Q: What is the target, and where does the binder sit on it?

Target sequence: MSIYDIAVENYDGSTYLLKRYKGKVLIIVNTATNCTLNDQFNKLEMLYKKYHKYGLEILSFPCNDFNNQEPGLIKDIYRVYKYKFGITFPIHAKINVNGEHEHPLYTLLKCKQPGLFGSQIKWNFTKFVVDQQGNIVKRFLPCDNPNQMEKLIRQLLK

Starting binder: DAEYAAAASEVRKQFALFTPIVRQPLGSSGLSRRVRRQEKEGARRMLRELRAFAERHVPDLARELFGN

In silico complex, binder last:
Amino acid sequence: MSIYDIAVENYDGSTYLLKRYKGKVLIIVNTATNCTLNDQFNKLEMLYKKYHKYGLEILSFPCNDFNNQEPGLIKDIYRVYKYKFGITFPIHAKINVNGEHEHPLYTLLKCKQPGLFGSQIKWNFTKFVVDQQGNIVKRFLPCDNPNQMEKLIRQLLK
Amino acid sequence: DAEYAAAASEVRKQFALFTPIVRQPLGSSGLSRRVRRQEKEGARRMLRELRAFAERHVPDLARELFGN
Repeated sequence: MSIYDIAVENYDGSTYLLKRYKGKVLIIVNTATNCTLNDQFNKLEMLYKKYHKYGLEILSFPCNDFNNQEPGLIKDIYRVYKYKFGITFPIHAKINVNGEHEHPLYTLLKCKQPGLFGSQIKWNFTKFVVDQQGNIVKRFLPCDNPNQMEKLIRQLLK
Repeated sequence: DAEYAAAASEVRKQFALFTPIVRQPLGSSGLSRRVRRQEKEGARRMLRELRAFAERHVPDLARELFGN
């Protein structure tokens, strides 16, 4: 299964296939506003602003799976992303990333980049990098600061 | 031996992520005490899983980080 065959839902309920991003480098990240790692929102936005014109997309997926840190309705969550954290990259509907109800996107991501400490997502702000052909090339741990991804992003965008 | 080094690096990174969360006082951040308490409980669960993984794959490091 190609990542481009997977449908995702925007914050507003509209759906689309990831094939619209063929030729782009993608960062896919599960996010939460009430997490001690929420400073990463600013760092992701800076990376987006710097590389979006060169073909980088950042796809954020609000997720309440970890410590109930993203509760509530998506419309309220969207406002926090936009107006508190200033996020301009795409914001999607809330999803599950582990368990019986995990989104098919995360089933594929975990299959292709299982990590060493088991395949399950461990915490908020786990990142996956996808190349321009749809290959899932790297999984970054929550503790890996988004700036550590920049070298890989630059290499892929050449 | 490359597999051991990769597992050790993973364990050190995850340990460094979760231990400050467990050790942080509840009232020391802008987050509510309830949110912080839930986060600490989650981090404790992750450290227990990490310890089990480390004992299986990098036992010398497990003794260093989780022993005594």

A: The target is BsaA, a glutathione peroxidase homolog from Staphylococcus epidermidis. The 68-residue helical minibinder covers a site made mostly of loops, including target Thr36, Phe117, Trp123 and Leu141. All structures and binding outcomes here are computed predictions, with none measured experimentally.

Q: The first step edits the binder with Ile21Tyr, Arg36Leu, Glu39Leu and Leu50His. What do the original residues touch, and what happens?

A: Ile21 rests on target Trp123 and Leu50 on Phe117; Arg36 grazes Thr36, and Glu39 hydrogen-bonds to Thr36 and Gln69. The calculation strongly disfavors the variant against the parent sequence, meaning the best design so far. No reliable pose emerges to explain why.

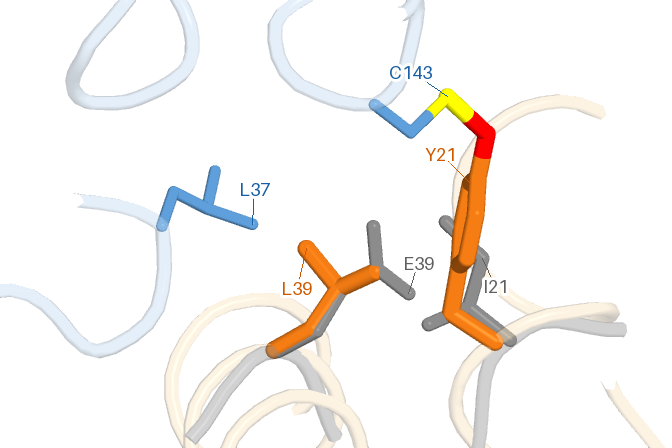
Glu39Leu and Ile21Tyr near target Leu37 and Cys143, with the old binder overlaid on the new pose, old side chains gray, new ones orange and target residues blue. These views use one predicted model apiece and draw its polar contacts as dashes; the discussion ignores those that don't recur across predictions.

Q: What about Leu17Tyr, Ile21Gln, Gln38His and Phe53Gln?

A: Leu17 contacts target Leu37, Pro142 and Cys143, Ile21 meets Trp123, Gln38 skims Asn67 and Asn68, and Phe53 covers Leu116 and Phe117. The set is predicted to impair binding greatly. Its placement is uncertain, but making nonpolar contacts more polar may be costly.

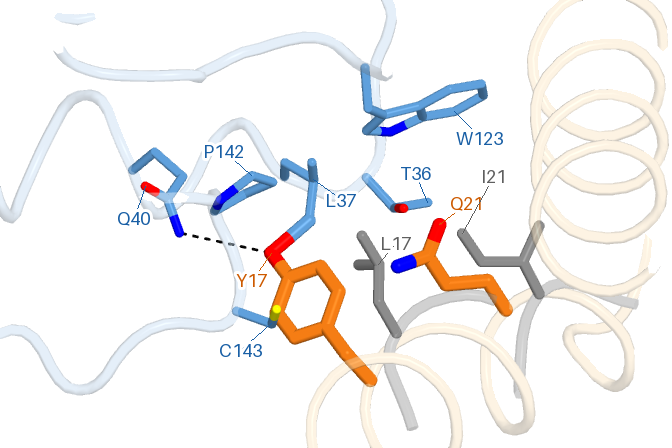
Leu17Tyr and Ile21Gln beside target Leu37, Trp123 and Pro142.

Q: And Lys13Arg, Leu31Arg, Glu49Asp and Glu64Arg?

A: Lys13 forms a salt bridge with target Asp144, Leu31 touches Asn34 and Thr36, and Glu49 meets Phe117; Glu64 has no steady partner. This step is heavily disfavored by the calculation. Without a dependable pose, the cause stays open.

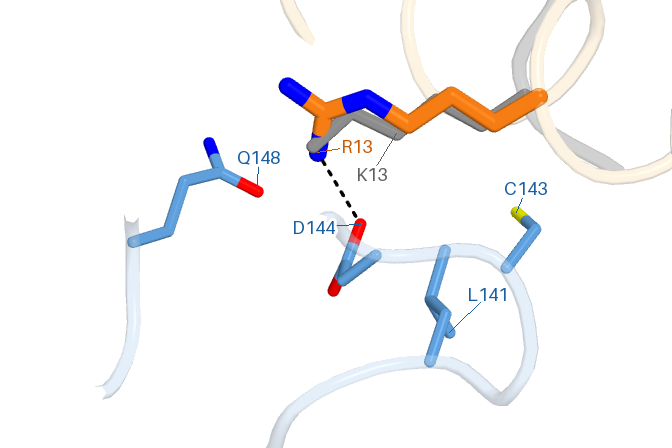
Lys13Arg with target Leu141, Cys143 and Asp144.

Q: How do Glu39Leu, Arg45Asn, Glu49Met and Leu50Tyr fare?

A: Glu39 bonds to target Thr36 and Gln69, Arg45 brushes Asn67, and Glu49 and Leu50 lie against Phe117. The edits are predicted to impair binding. The binder sits differently, with Leu39 on target Leu116 and Phe117, and Met49 and Tyr50 on Trp123. Losing a polar anchor may permit the move.

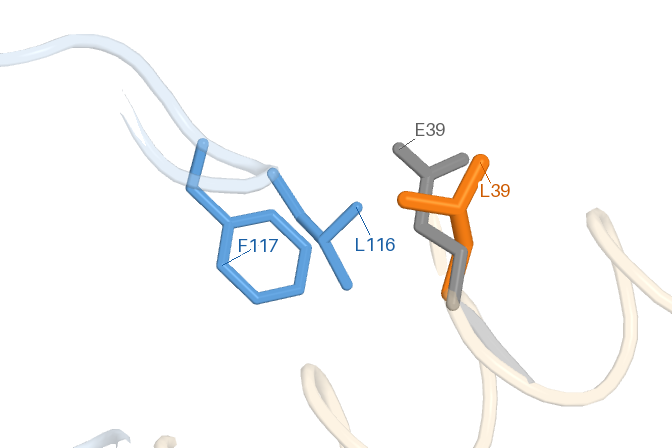
Glu39Leu near target Leu116 and Phe117, with the old binder overlaid on the new pose.

Q: What comes of Lys13Val with Glu49Ile?

A: Lys13 touches target Leu141 and pairs with Asp144, while Glu49 contacts Phe117. The calculation disfavors the pair by a wide margin. The pose is unreliable, though valine's inability to form a salt bridge could contribute.

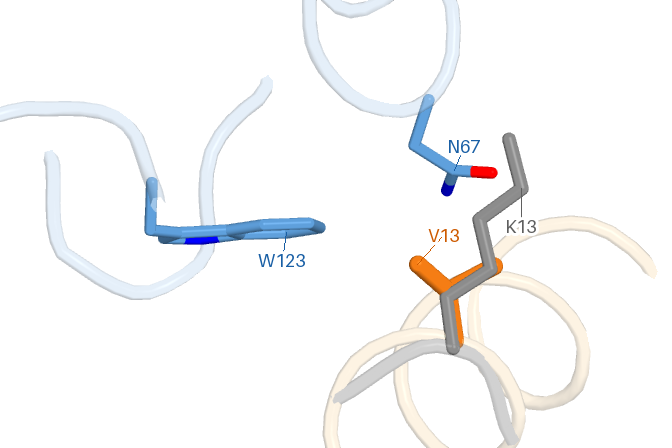
Lys13Val near target Asn67 and Trp123, with the old binder overlaid on the new pose.

Q: What do Leu31Arg and Val35Arg do?

A: Both original residues lean on target Asn34, and Leu31 also on Thr36. A large impairment of binding is predicted. Arg35 still meets Asn34, but Arg31 has no stable contact, and binder Glu39 loses its hydrogen bonds to target Thr36. That indirect loss may matter more than the arginines themselves.

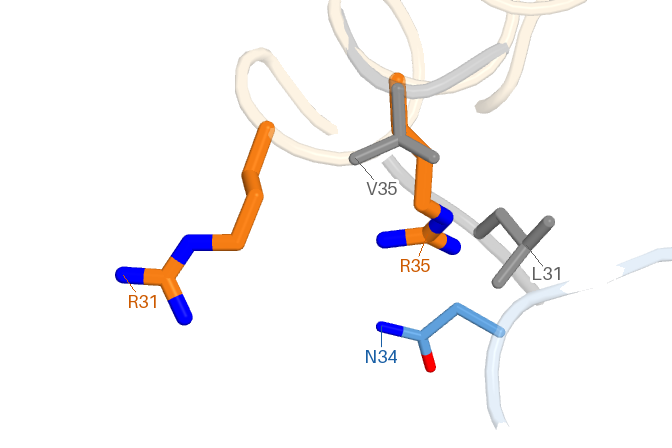
Leu31Arg and Val35Arg near target Asn34, with the old binder overlaid on the new pose.

Q: And Gln24Ala with Val35Phe?

A: Gln24, in a loop, only grazes target Thr36; Val35, on the second helix, contacts Asn34. The calculation slightly favors this pair, which enters the parent sequence. Ala24 has no steady contact, while Phe35 spans target Asn34, Gln69 and Pro71 and bonds to Gln69 through its backbone. Its longer reach plausibly helps, although the edits are not separated.

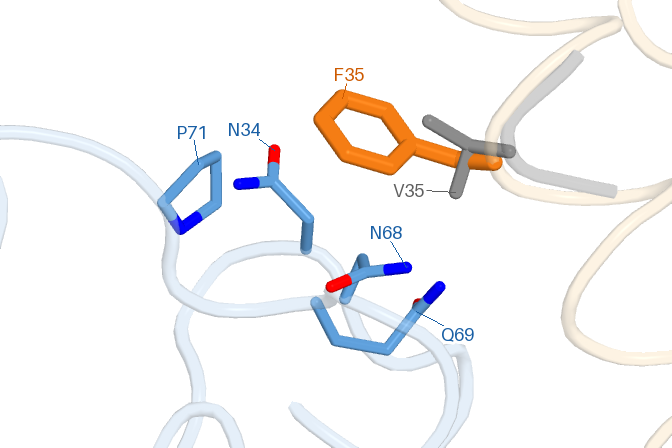
Val35Phe among target Asn34, Gln69 and Pro71.

Q: What about Gln14Tyr and Phe15Tyr?

A: On the first helix, Gln14 touches target Phe117, and Phe15 has no lasting contact. The step is predicted to improve binding, and both edits carry forward. Tyr14 lies against target Phe117, Lys122 and Leu141, Tyr15 stays unengaged, and binder Glu10 gains hydrogen bonds to the backbone of target Leu116 and Phe117. The broad ring at 14 may fill this largely nonpolar patch better, though Tyr15 could act indirectly.

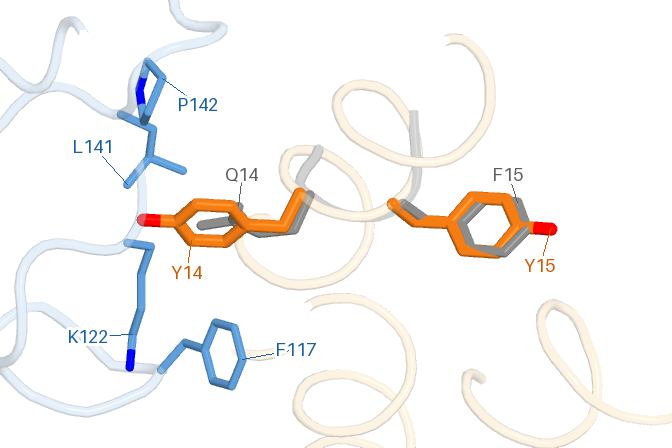
Gln14Tyr and Phe15Tyr with target Phe117, Lys122 and Leu141.

Q: How do Glu10Ala, Phe18Ile, Phe35Ser and Leu50Tyr compare?

A: Glu10 makes those backbone bonds, Phe18 sits on target Trp123, Phe35 on Asn34, Gln69 and Pro71, and Leu50 on Phe117. The combination is strongly disfavored by the calculation. Ile18 and Tyr50 keep their partners, but Ala10 and Ser35 hardly reach the target, suggesting that they are too short.

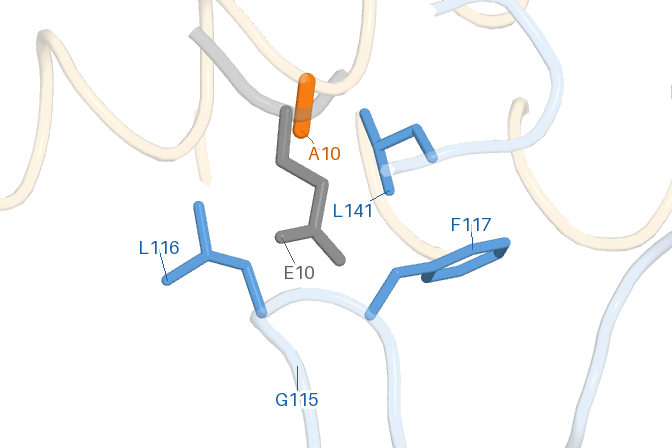
Glu10Ala beside target Gly115, Leu116 and Phe117.

Q: What happens with Phe35Arg and Arg63Glu?

A: Phe35 covers target Asn34, Gln69 and Pro71; Arg63 has no regular partner. Predicted binding is about unchanged, so the parent sequence stays. Arg35 both touches and hydrogen-bonds to target Asn34, perhaps compensating for the lost ring.

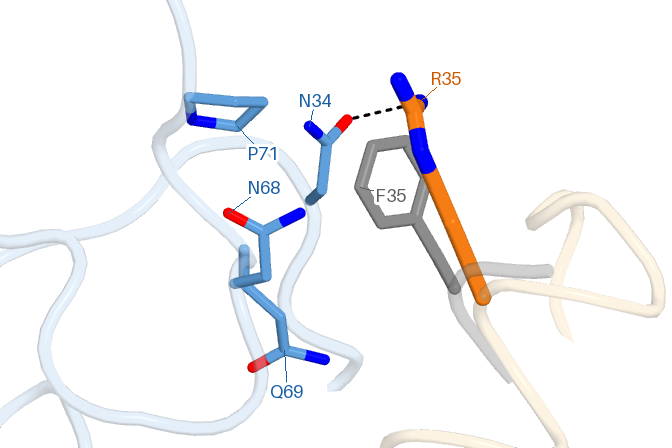
Phe35Arg with target Asn34, Gln69 and Pro71.

Q: And Ala6Ile with Glu39Gln?

A: Ala6 brushes target Leu116, and Glu39 bonds to Gln69 and to both the side chain and backbone of Thr36. These edits are predicted to impair binding severely. Ile6 settles on Leu116, and Gln39 keeps the Thr36 bonds but loses the one to Gln69. Binder Glu10 also loses packing. Either the missing charge or the added bulk near Glu10 could be responsible.

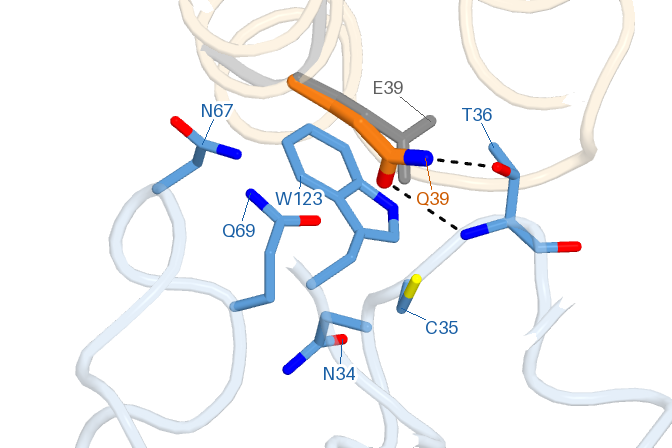
Glu39Gln among target Thr36, Gln69 and Trp123.

Q: What follows from Val11Thr, Lys13Arg, Pro20Tyr and Glu41Arg?

A: Of these, only Lys13 steadily engages the target, at Leu141 and Asp144. The set is slightly favored by the calculation, and all four join the parent sequence. Arg13 preserves both contacts, Tyr20 reaches target Thr36 and Leu37, and binder Ser29 gains hydrogen bonds to target Thr36 and Asn38. The wider interface may explain the gain, but no single edit can be credited.

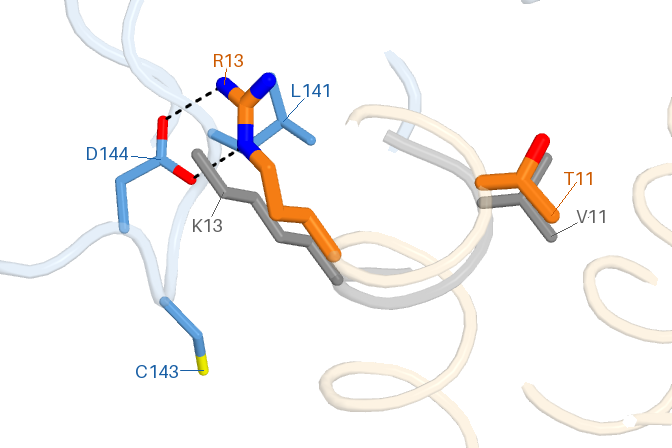
Lys13Arg and Val11Thr with target Leu141, Cys143 and Asp144.

Q: What about Phe35Thr, Gln38His, Glu39Leu and Phe53Glu?

A: Phe35 spans target Asn34, Gln69 and Pro71, Gln38 bonds to the Asn67 backbone, Glu39 to Thr36 and Gln69, and Phe53 covers Leu116 and Phe117. The calculation sharply disfavors this step. Glu53 gains a salt bridge to target Lys122, but Thr35 touches only Asn34, and the hydrogen bonds from binder positions 38 and 39 vanish. Those losses probably outweigh the new charge pair.

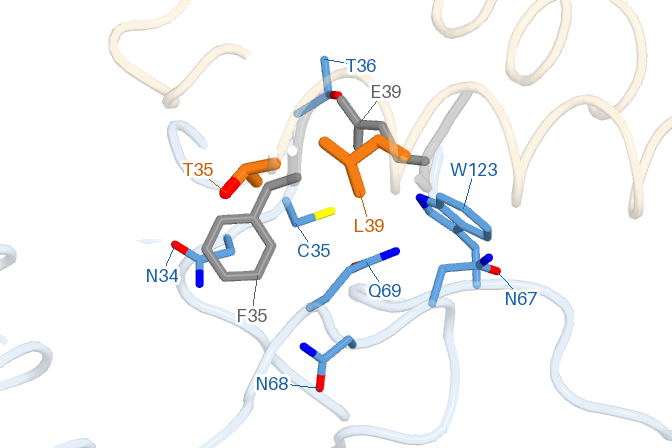
Glu39Leu and Phe35Thr near target Asn34, Thr36 and Gln69.

Q: How do Gly42Phe and Ala43Met fare?

A: Both small residues lightly touch target Trp123, and Gly42 also Asn67. The pair is predicted to impair binding slightly. Both new side chains press on Trp123 while binder Phe18 loses it, so the extra bulk seems to displace existing packing.

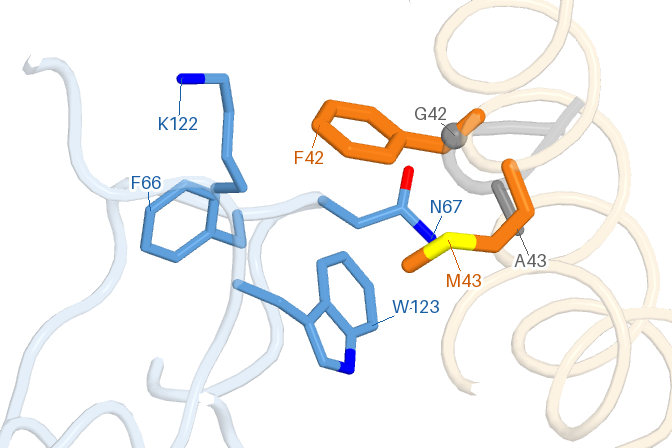
Gly42Phe and Ala43Met beside target Asn67, Lys122 and Trp123.

Q: And Tyr20Gly, Ile21Gln, Leu50Val and Phe53Val?

A: Tyr20 rests on target Thr36 and Leu37, Ile21 on Trp123, Leu50 on Phe117, and Phe53 on Leu116 and Phe117. The calculation disfavors the variant. Gln21 hydrogen-bonds to Thr36 and Trp123, and both valines retain Phe117, but Gly20 loses contact and binder Ser29 loses its bonds. Reduced coverage is a likely cause.

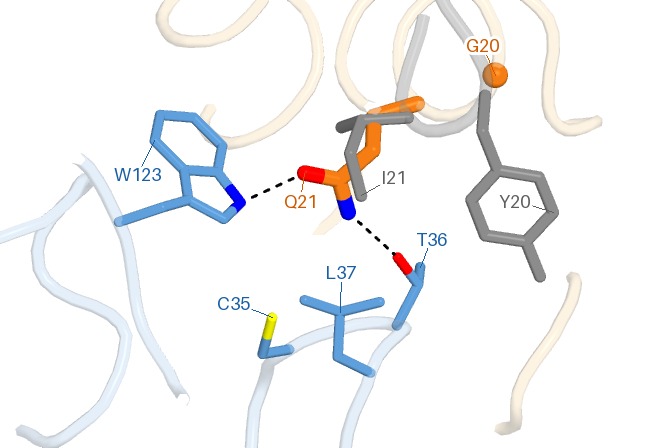
Ile21Gln and Tyr20Gly with target Thr36, Leu37 and Trp123.

Q: What do Glu10Leu, Tyr14Gly, Glu39Leu and Gly42Gln do?

A: Both glutamates hydrogen-bond to target loops, Tyr14 contacts Phe117, Lys122 and Leu141, and Gly42 skims Asn67 and Trp123. Binding is predicted to be greatly impaired. No trustworthy pose results, possibly because two polar anchors and a ring disappear together.

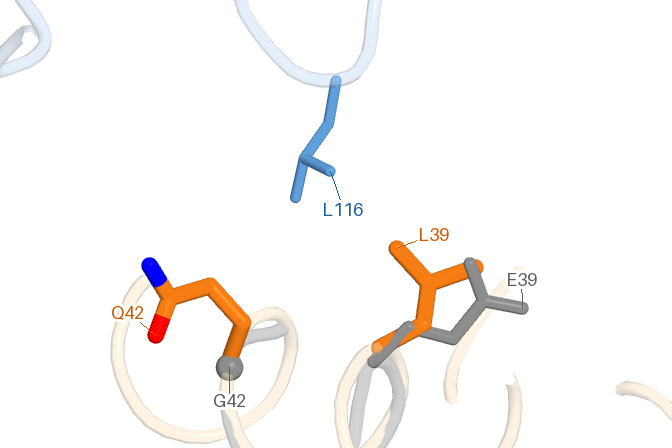
Glu39Leu and Gly42Gln near target Leu116, with the old binder overlaid on the new pose.

Q: What comes of Arg13Tyr, Ile21Met, Phe35Trp and Ala43Leu?

A: Arg13 pairs with target Asp144, Ile21 and, faintly, Ala43 touch Trp123, and Phe35 covers Asn34, Gln69 and Pro71. This set is heavily disfavored by the calculation. Every new residue finds contacts, yet the salt bridge goes, and binder Leu17 and Tyr20 both leave target Leu37. The larger side chains may disturb the surrounding fit.

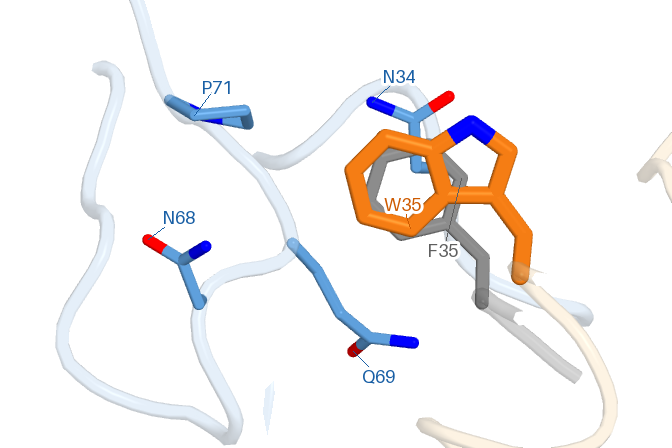
Phe35Trp beside target Asn34, Gln69 and Pro71.

Q: How about Leu26Arg, Leu31Arg, Met46Gln and Phe53Tyr?

A: Leu26 has no steady partner; Leu31 touches target Asn34 and Cys35, Met46 meets Phe117, Lys122 and Trp123, and Phe53 covers Leu116 and Phe117. The calculation is essentially indifferent, and the parent sequence stands. Arg31 hydrogen-bonds to target Asn34, Thr36 and Gln69, Gln46 to the Lys122 backbone, and Tyr53 to the Leu116 backbone. Contacts lost by binder Tyr20 and Ser29 may cancel these gains.

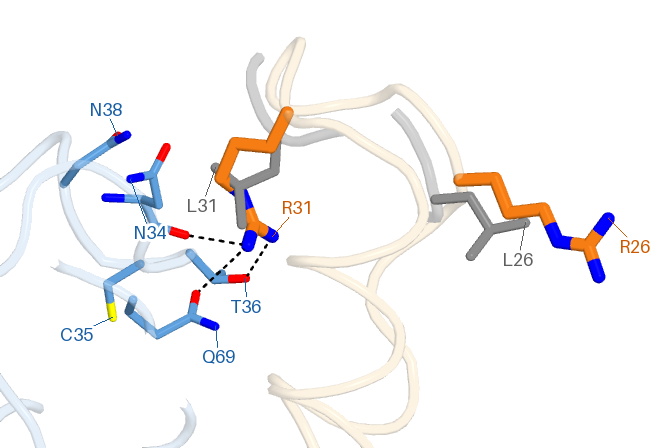
Leu31Arg and Leu26Arg with target Asn34, Thr36 and Gln69.

Q: And Glu10Val, Tyr14Lys, Gln38Thr and Glu39Arg?

A: Glu10 and Tyr14 engage target Phe117 and its surroundings, Gln38 bonds to Asn67, and Glu39 to Thr36 and Gln69. The step is predicted to impair binding severely. The pose is too uncertain to interpret, though arginine cannot accept hydrogen bonds as glutamate does.

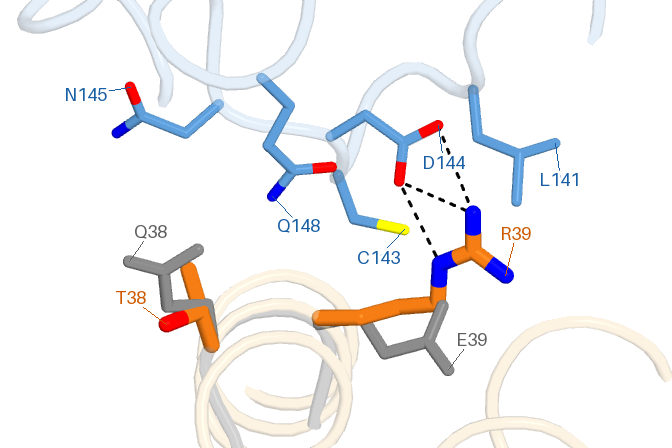
Glu39Arg and Gln38Thr near target Leu141, Cys143 and Asp144, with the old binder overlaid on the new pose.

Q: Which design is best overall?

A: It carries Val11Thr, Lys13Arg, Gln14Tyr, Phe15Tyr, Pro20Tyr, Gln24Ala, Val35Phe and Glu41Arg. The calculation strongly favors it over the start and models its interface with confidence.

Final binder: DAEYAAAASETRRYYALFTYIVRAPLGSSGLSRRFRRQEKRGARRMLRELRAFAERHVPDLARELFGN

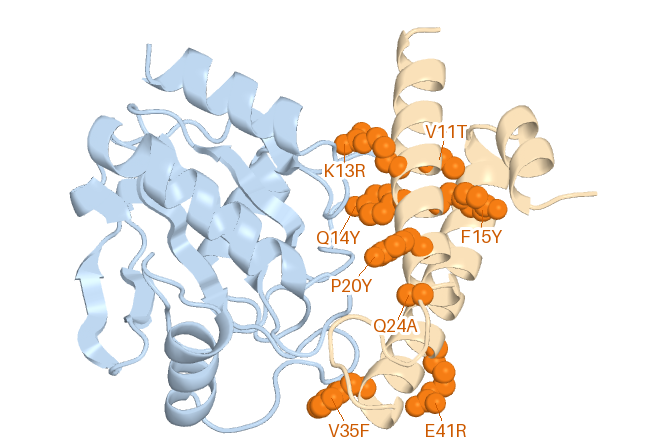
The final complex, with the target pale blue, the binder pale orange and side chains that differ from the start as orange spheres.

Q: What does this target want from a binder?

A: The predictions favor nonpolar packing framed by polar anchors. Binder Phe18, Ile21 and Met46 cover target Trp123; Tyr14, Leu50 and Phe53 surround Phe117; and Leu17 and Tyr20 meet Leu37. Around them, binder Glu10 bonds to the backbone of target Leu116 and Phe117, Glu39 bonds to Thr36 and Gln69, and lysine or arginine at 13 pairs with Asp144. Binder position 35 appears to accept phenylalanine or arginine.

The predictions disfavor every variant that replaces Glu10 or Glu39 or removes the positive charge at 13, although each includes other edits. They also suggest avoiding short side chains at binder positions 20 and 35, and added bulk at 42 and 43, where new contacts come with the loss of existing ones.